Mutating a minibinder against a Lachnospiraceae metal-dependent regulator

The target is a metal-dependent transcriptional regulator from Lachnospiraceae, or possibly one domain of it.

Target sequence: MELGQSLEDYLEAVYRLSQKQDVRNIDIALLLGRSKPSVSVAVKELIEKGYAKKDSRGTIILTEKGRKMAENIYNRHLYYTKLLIAAGVDQKRAEYEGCRMEHILSDDSHEKLKKFIGSI

The site has two patches. One sets the target's hydrophobic I26 and L30 among the basic R24 and K36, and the other presents K92, R93 and Y96 on a helix. The binder has 74 residues and reaches the site with two helices and the loop between them.

Starting binder: GPRTRAELEREKRELEGLIAESEGRNARARRRVERTLGNSPENERAEAVLKRLMAELKRLYEALMDVEEELANQ

Computed backbone of the complex, before any changes:
Amino acid sequence: MELGQSLEDYLEAVYRLSQKQDVRNIDIALLLGRSKPSVSVAVKELIEKGYAKKDSRGTIILTEKGRKMAENIYNRHLYYTKLLIAAGVDQKRAEYEGCRMEHILSDDSHEKLKKFIGSI
Amino acid sequence: GPRTRAELEREKRELEGLIAESEGRNARARRRVERTLGNSPENERAEAVLKRLMAELKRLYEALMDVEEELANQ
């Protein structure tokens, strides 16, 4: 929640891509549908804030701080997607809306809502 | 075989133009997927189009990187 919603999208994208491949700016651009210049600006900001670093080949690597933040964001995305699917929402719509719900809620609100849902 | 510098620079410019066009098509296809979200034939067609266009754009990006690498080795 200390990052803006747009920057969180980039951080999550790096996290998800890094599970399957070395990550370059073009991979992020393809995944998010963003221009290469926009991606370059966002990656520089992630690096400046200590969430990522770039090796000599241009590979983007998450710092431990970045990995933990991205993991939290991604797990919240999955939580709401699964919740919507369980409620009967079509899978494609649930995936889209689950990502958006994650961006709306603070960490505190998320945890309280998750706890309430688990009690009913 | 190795391409001349002039051939590589021409190919680079051609690829940059194709990339710009492909990025435009990708943006439009992505918007259509977002507008058609749901379990429907329309959404399935929109997603298939987007997937094809993303693969095309990826190949164009990779071709440009190869040309730029070859130019750097000149």

Binder R30, L57, K58, Y61 and M65 meet the first patch, while E34, L37, N43 and E47 meet the second. All structures here are computed, so every effect on binding is a prediction rather than a measurement. Each trial mutates the incumbent, the best design so far, and is compared with it.

The first trial is L37→V, in the binder's loop. The leucine rests against target R93 and Y96, with a backbone hydrogen bond to R93. The modelled interaction gets weaker, and the starting design stays. The variant has no reliable placement, perhaps because the shorter, beta-branched valine cannot cover the same surface.

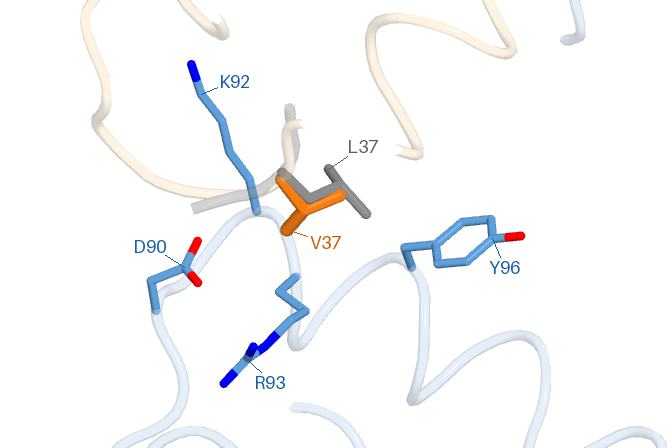
L37→V beside target D90, K92, R93 and Y96, with the old side chain gray, the new one orange and target residues blue. Here and below, any dashes link polar atoms that lie close in one sampled model; only those that persist from model to model count as bonds in the text.

E47→Y, in helix 2, replaces a glutamate that lies against target K92 and forms a salt bridge with it. This weakens the modelled interaction and leaves the pose uncertain. A ring can lie along a lysine but offers no opposite charge, which is probably what goes missing.

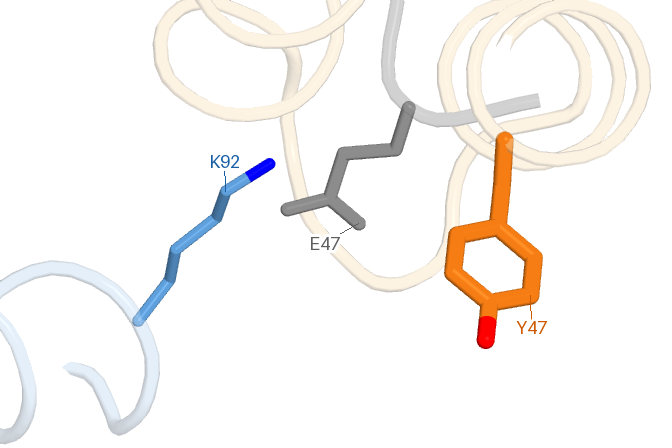
E47→Y with target K92.

Back in the loop, L37→E puts an acid where leucine contacts target R93 and Y96. The result is a weaker modelled interaction, with no dependable pose. Although the surroundings are basic, glutamate apparently cannot replace leucine's hydrophobic fit.

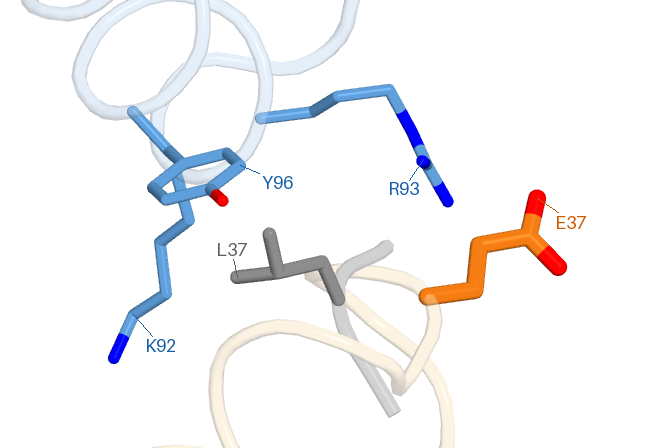
L37→E with target K92, R93 and Y96.

E47→W swaps the binder's salt-bridge partner for target K92 with the largest aromatic side chain. The modelled interaction comes out weaker. No clear binding arrangement emerges, suggesting that extra surface is poor compensation for the charge.

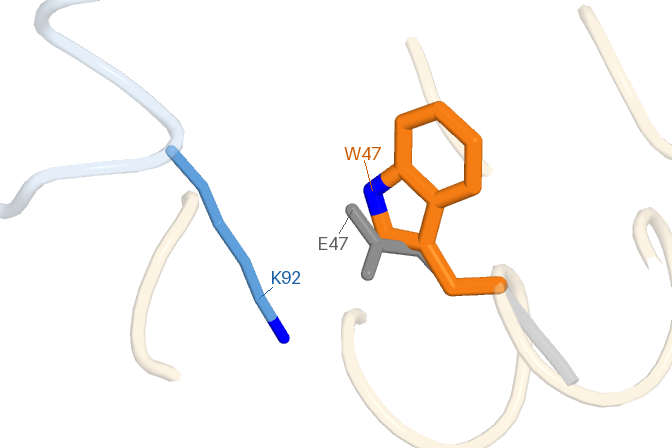
E47→W laid onto the earlier design's pose, with target K92.

E62→F changes a helix 2 glutamate that has no consistent contact with the target. The modelled interaction weakens, and the binder's placement becomes doubtful. The contacts do not explain this loss.

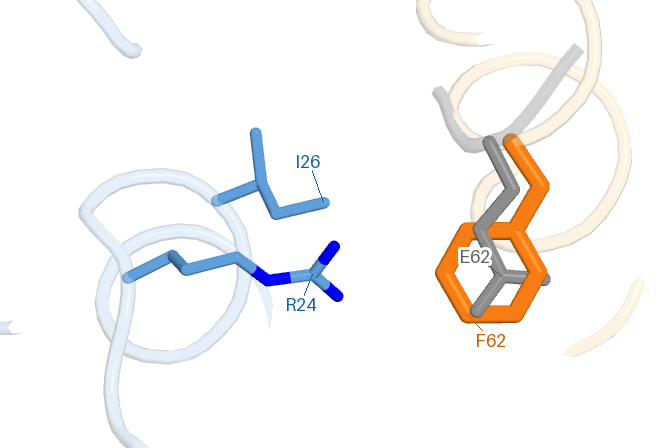
E62→F laid onto the earlier design's pose, with target R24 and I26.

In helix 1, E34→R reverses the charge of a residue leaning on target Y96. The modelled interaction gets stronger, and this variant becomes the incumbent. Arginine also leans on Y96, and its flat, positive end may suit the ring better. The gain could also arise elsewhere: binder E62 now forms a salt bridge with target R24, although binder M65 loses contact with R24 and binder K58 comes near that like charge.

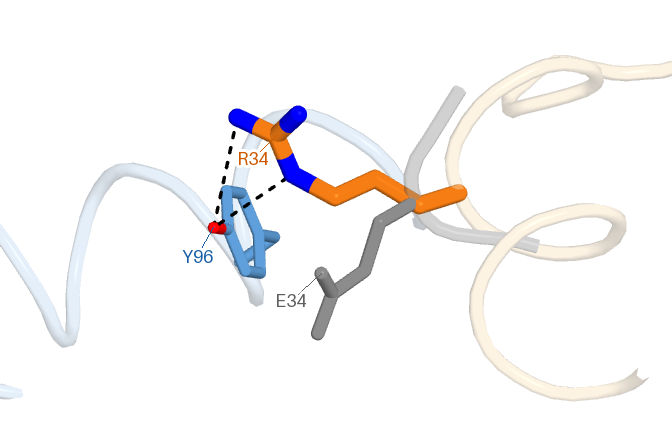
E34→R with target Y96.

E62→R then reverses the charge of the binder glutamate paired with target R24. Here the modelled interaction is weaker, and the pose is unresolved. Repulsion between the arginines is a plausible cause, though the earlier phenylalanine result suggests that glutamate matters even without a steady bridge.

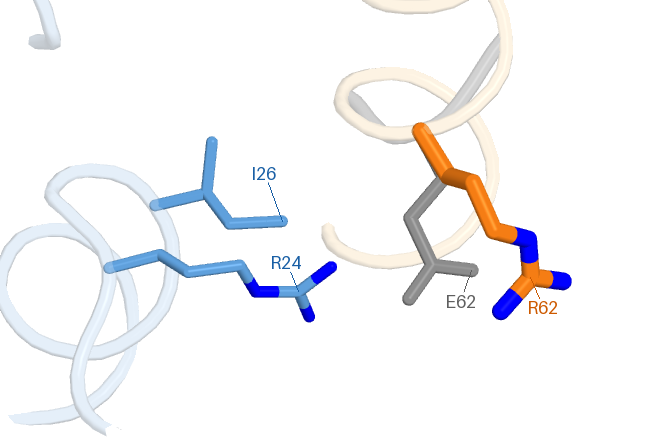
E62→R laid onto the earlier design's pose, with target R24 and I26.

E44→A trims a helix 2 residue that only grazes target K92. The modelled interaction is about unchanged, so the incumbent keeps E44. Alanine makes no regular target contact, and the glutamate side chain seems to contribute little.

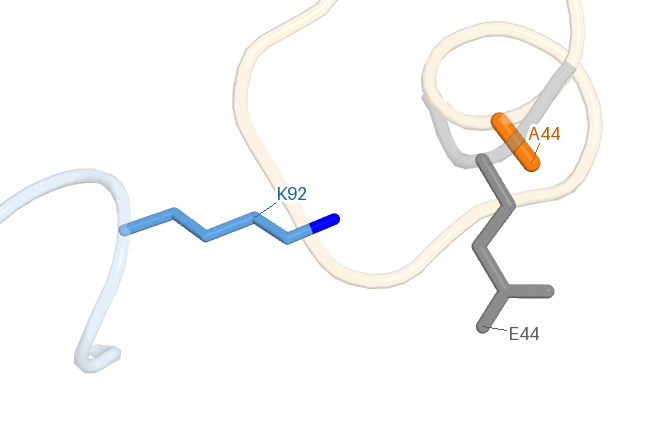
E44→A with target K92.

E23→N puts a shorter, neutral residue in helix 1, where glutamate just brushes target S35 and K36. The modelled interaction becomes much weaker, without a trustworthy pose. Such faint contacts do not account for so large a drop; lost attraction to K36 and asparagine's low helix propensity are both possibilities.

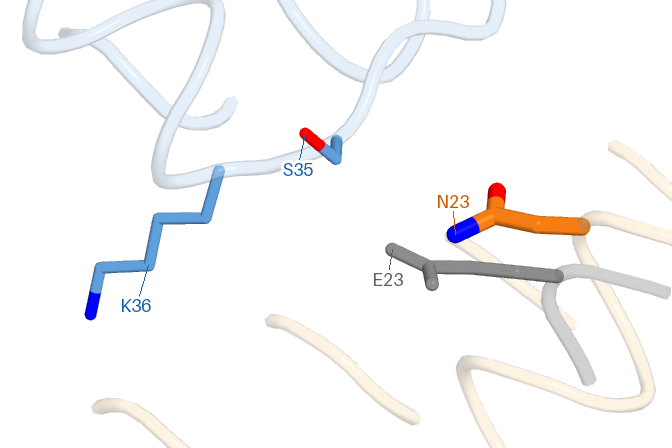
E23→N with target S35 and K36.

Y61→F removes the hydroxyl from a helix 2 tyrosine nestled against target I26, A29, L30 and K36. A far weaker modelled interaction follows, and the binder cannot be placed with confidence. Since the ring remains, the hydroxyl appears important, though no hydrogen bond is seen that would explain why.

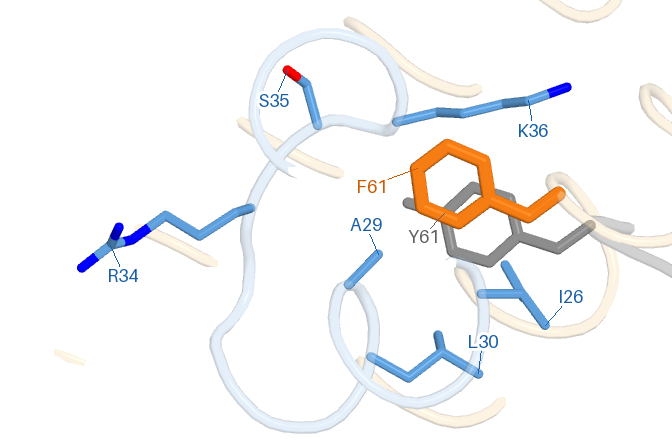
Y61→F with target I26, A29, L30, R34, S35 and K36.

E44→P revisits the binder glutamate at the fringe of target K92. The modelled interaction gets weaker. Proline finds no steady partner, and two other contacts disappear: binder N39's backbone hydrogen bond to target D90, and binder E62's bridge to target R24. Because alanine is tolerated here, the likely cause is proline distorting helix 2.

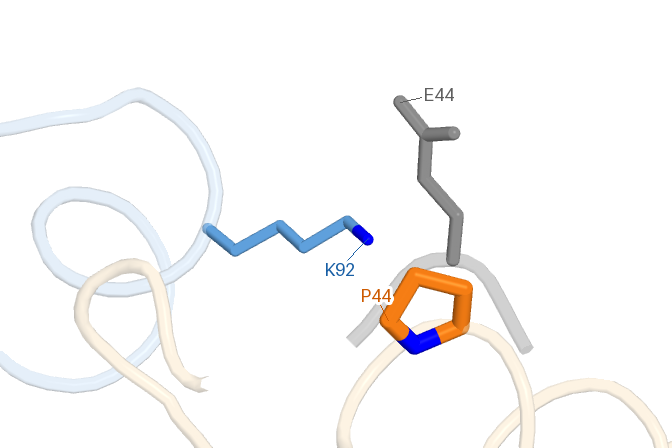
E44→P with target K92.

E47→N exchanges the binder acid that bridges to target K92 for a small, neutral amide. This greatly weakens the modelled interaction, and no convincing pose remains. With tyrosine and tryptophan also losing ground, the shared problem appears to be the missing negative charge.

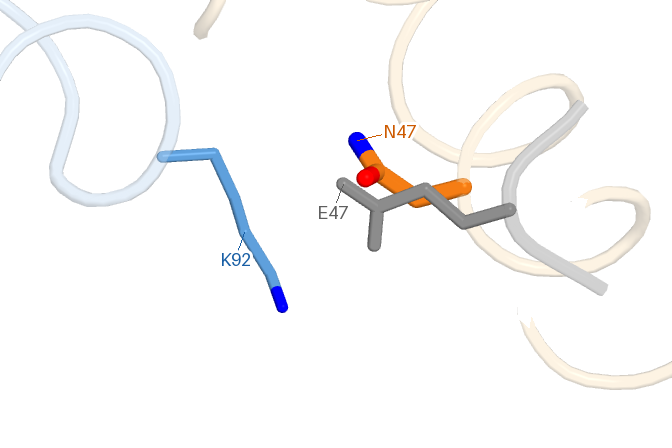
E47→N with target K92.

Farther along helix 2, M65→D replaces a methionine touching target I26 with a short acid. The modelled interaction strengthens, and D65 joins R34 in the incumbent. Aspartate forms a salt bridge with target K36, which seems worth more than methionine's hydrophobic contact.

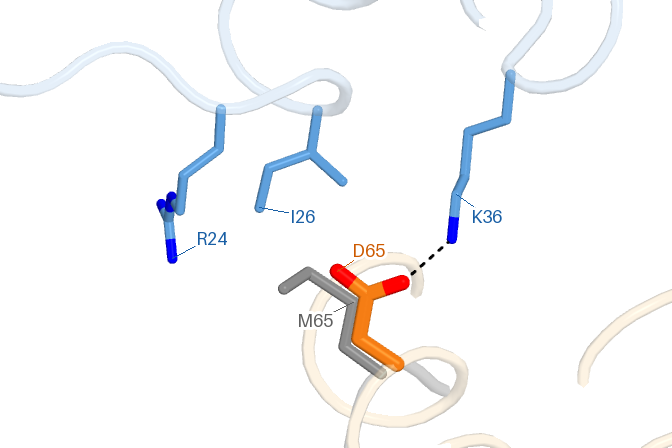
M65→D with target R24, I26 and K36.

Y61→E puts an acid in place of the binder ring that covers target I26, A29, L30 and K36. The modelled interaction is far weaker, and the docking is uncertain. Glutamate probably cannot supply that broad packing; taken with the phenylalanine result, this suggests the position needs both ring and hydroxyl.

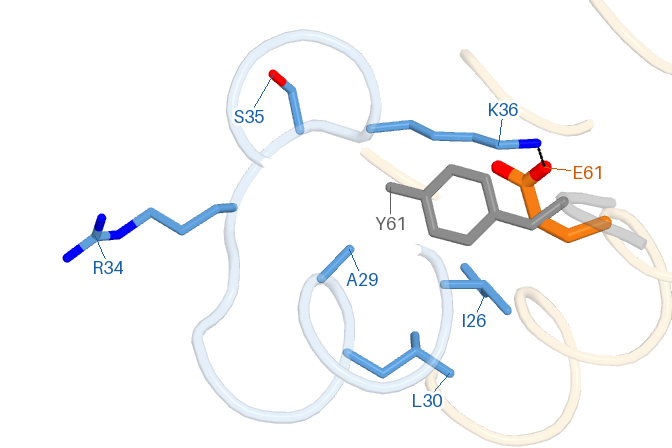
Y61→E with target I26, A29, L30, R34, S35 and K36.

K58→R keeps the charge of a helix 2 lysine that sits on target L30, near the similarly charged target R24. The modelled interaction gets stronger, and the mutation is carried forward. Arginine stays near R24 and on L30, while adding contact with target I26 and a salt bridge to target D27. Its longer reach and broader charged group likely make the difference.

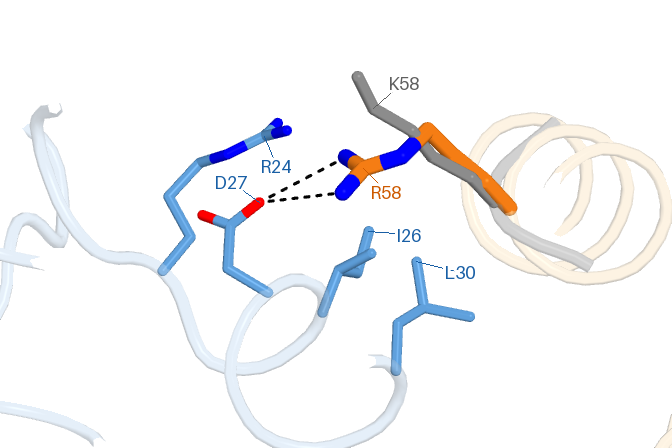
K58→R with target R24, I26, D27 and L30.

L64→D changes a helix 2 leucine with no lasting target contact. The outcome is a stronger modelled interaction and a new incumbent. D64 forms a salt bridge with target K36, so the gain probably comes from giving an idle position a charged partner.

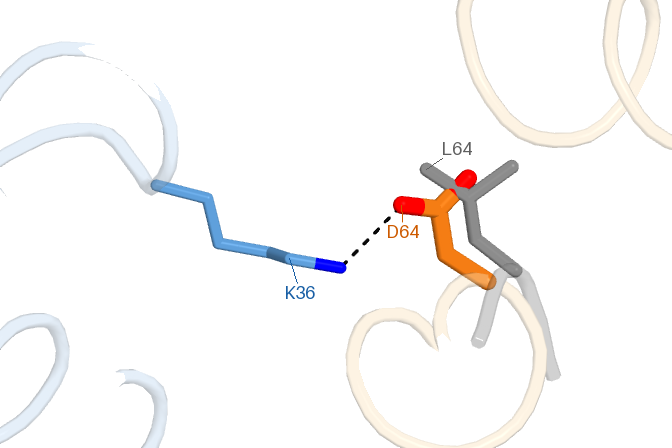
L64→D with target K36.

The best design overall carries E34→R, K58→R, L64→D and M65→D. Its modelled interaction is much stronger than the starting binder's, and its interface is predicted with confidence.

Final binder: GPRTRAELEREKRELEGLIAESEGRNARARRRVRRTLGNSPENERAEAVLKRLMAELRRLYEADDDVEEELANQ

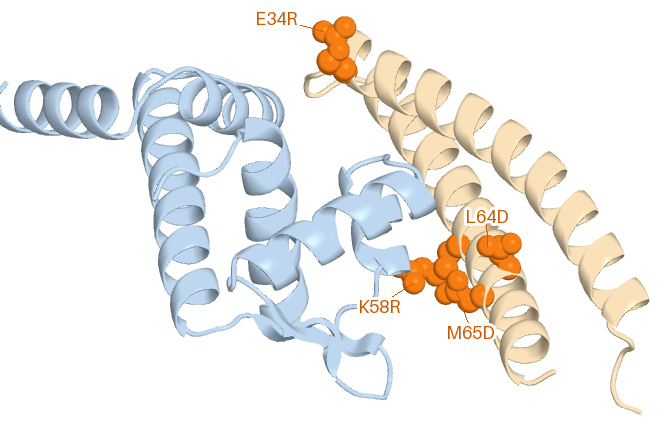
The final complex, with the target pale blue, the binder pale orange and side chains that differ from the start as orange spheres.

At the first patch, the predictions favor a packed center edged by matched charges. Binder Y61 covers target I26, A29, L30 and K36, with arginine at binder position 58 pairing with target D27 and aspartates at 64 and 65 pairing with target K36. Binder R30, M54 and L57 also engage target L30, though no trial tests them.

At the second patch, they favor binder arginine at 34 against target Y96, leucine at 37 against target R93 and Y96, and glutamate at 47 opposite target K92, which also hydrogen-bonds to the untested binder N43. They argue against trimming binder Y61, shortening or charging L37, neutralizing E47, or putting proline at 44. Binder E23 and E62 are also best kept, since sparse contacts do not guarantee that a position is free to change.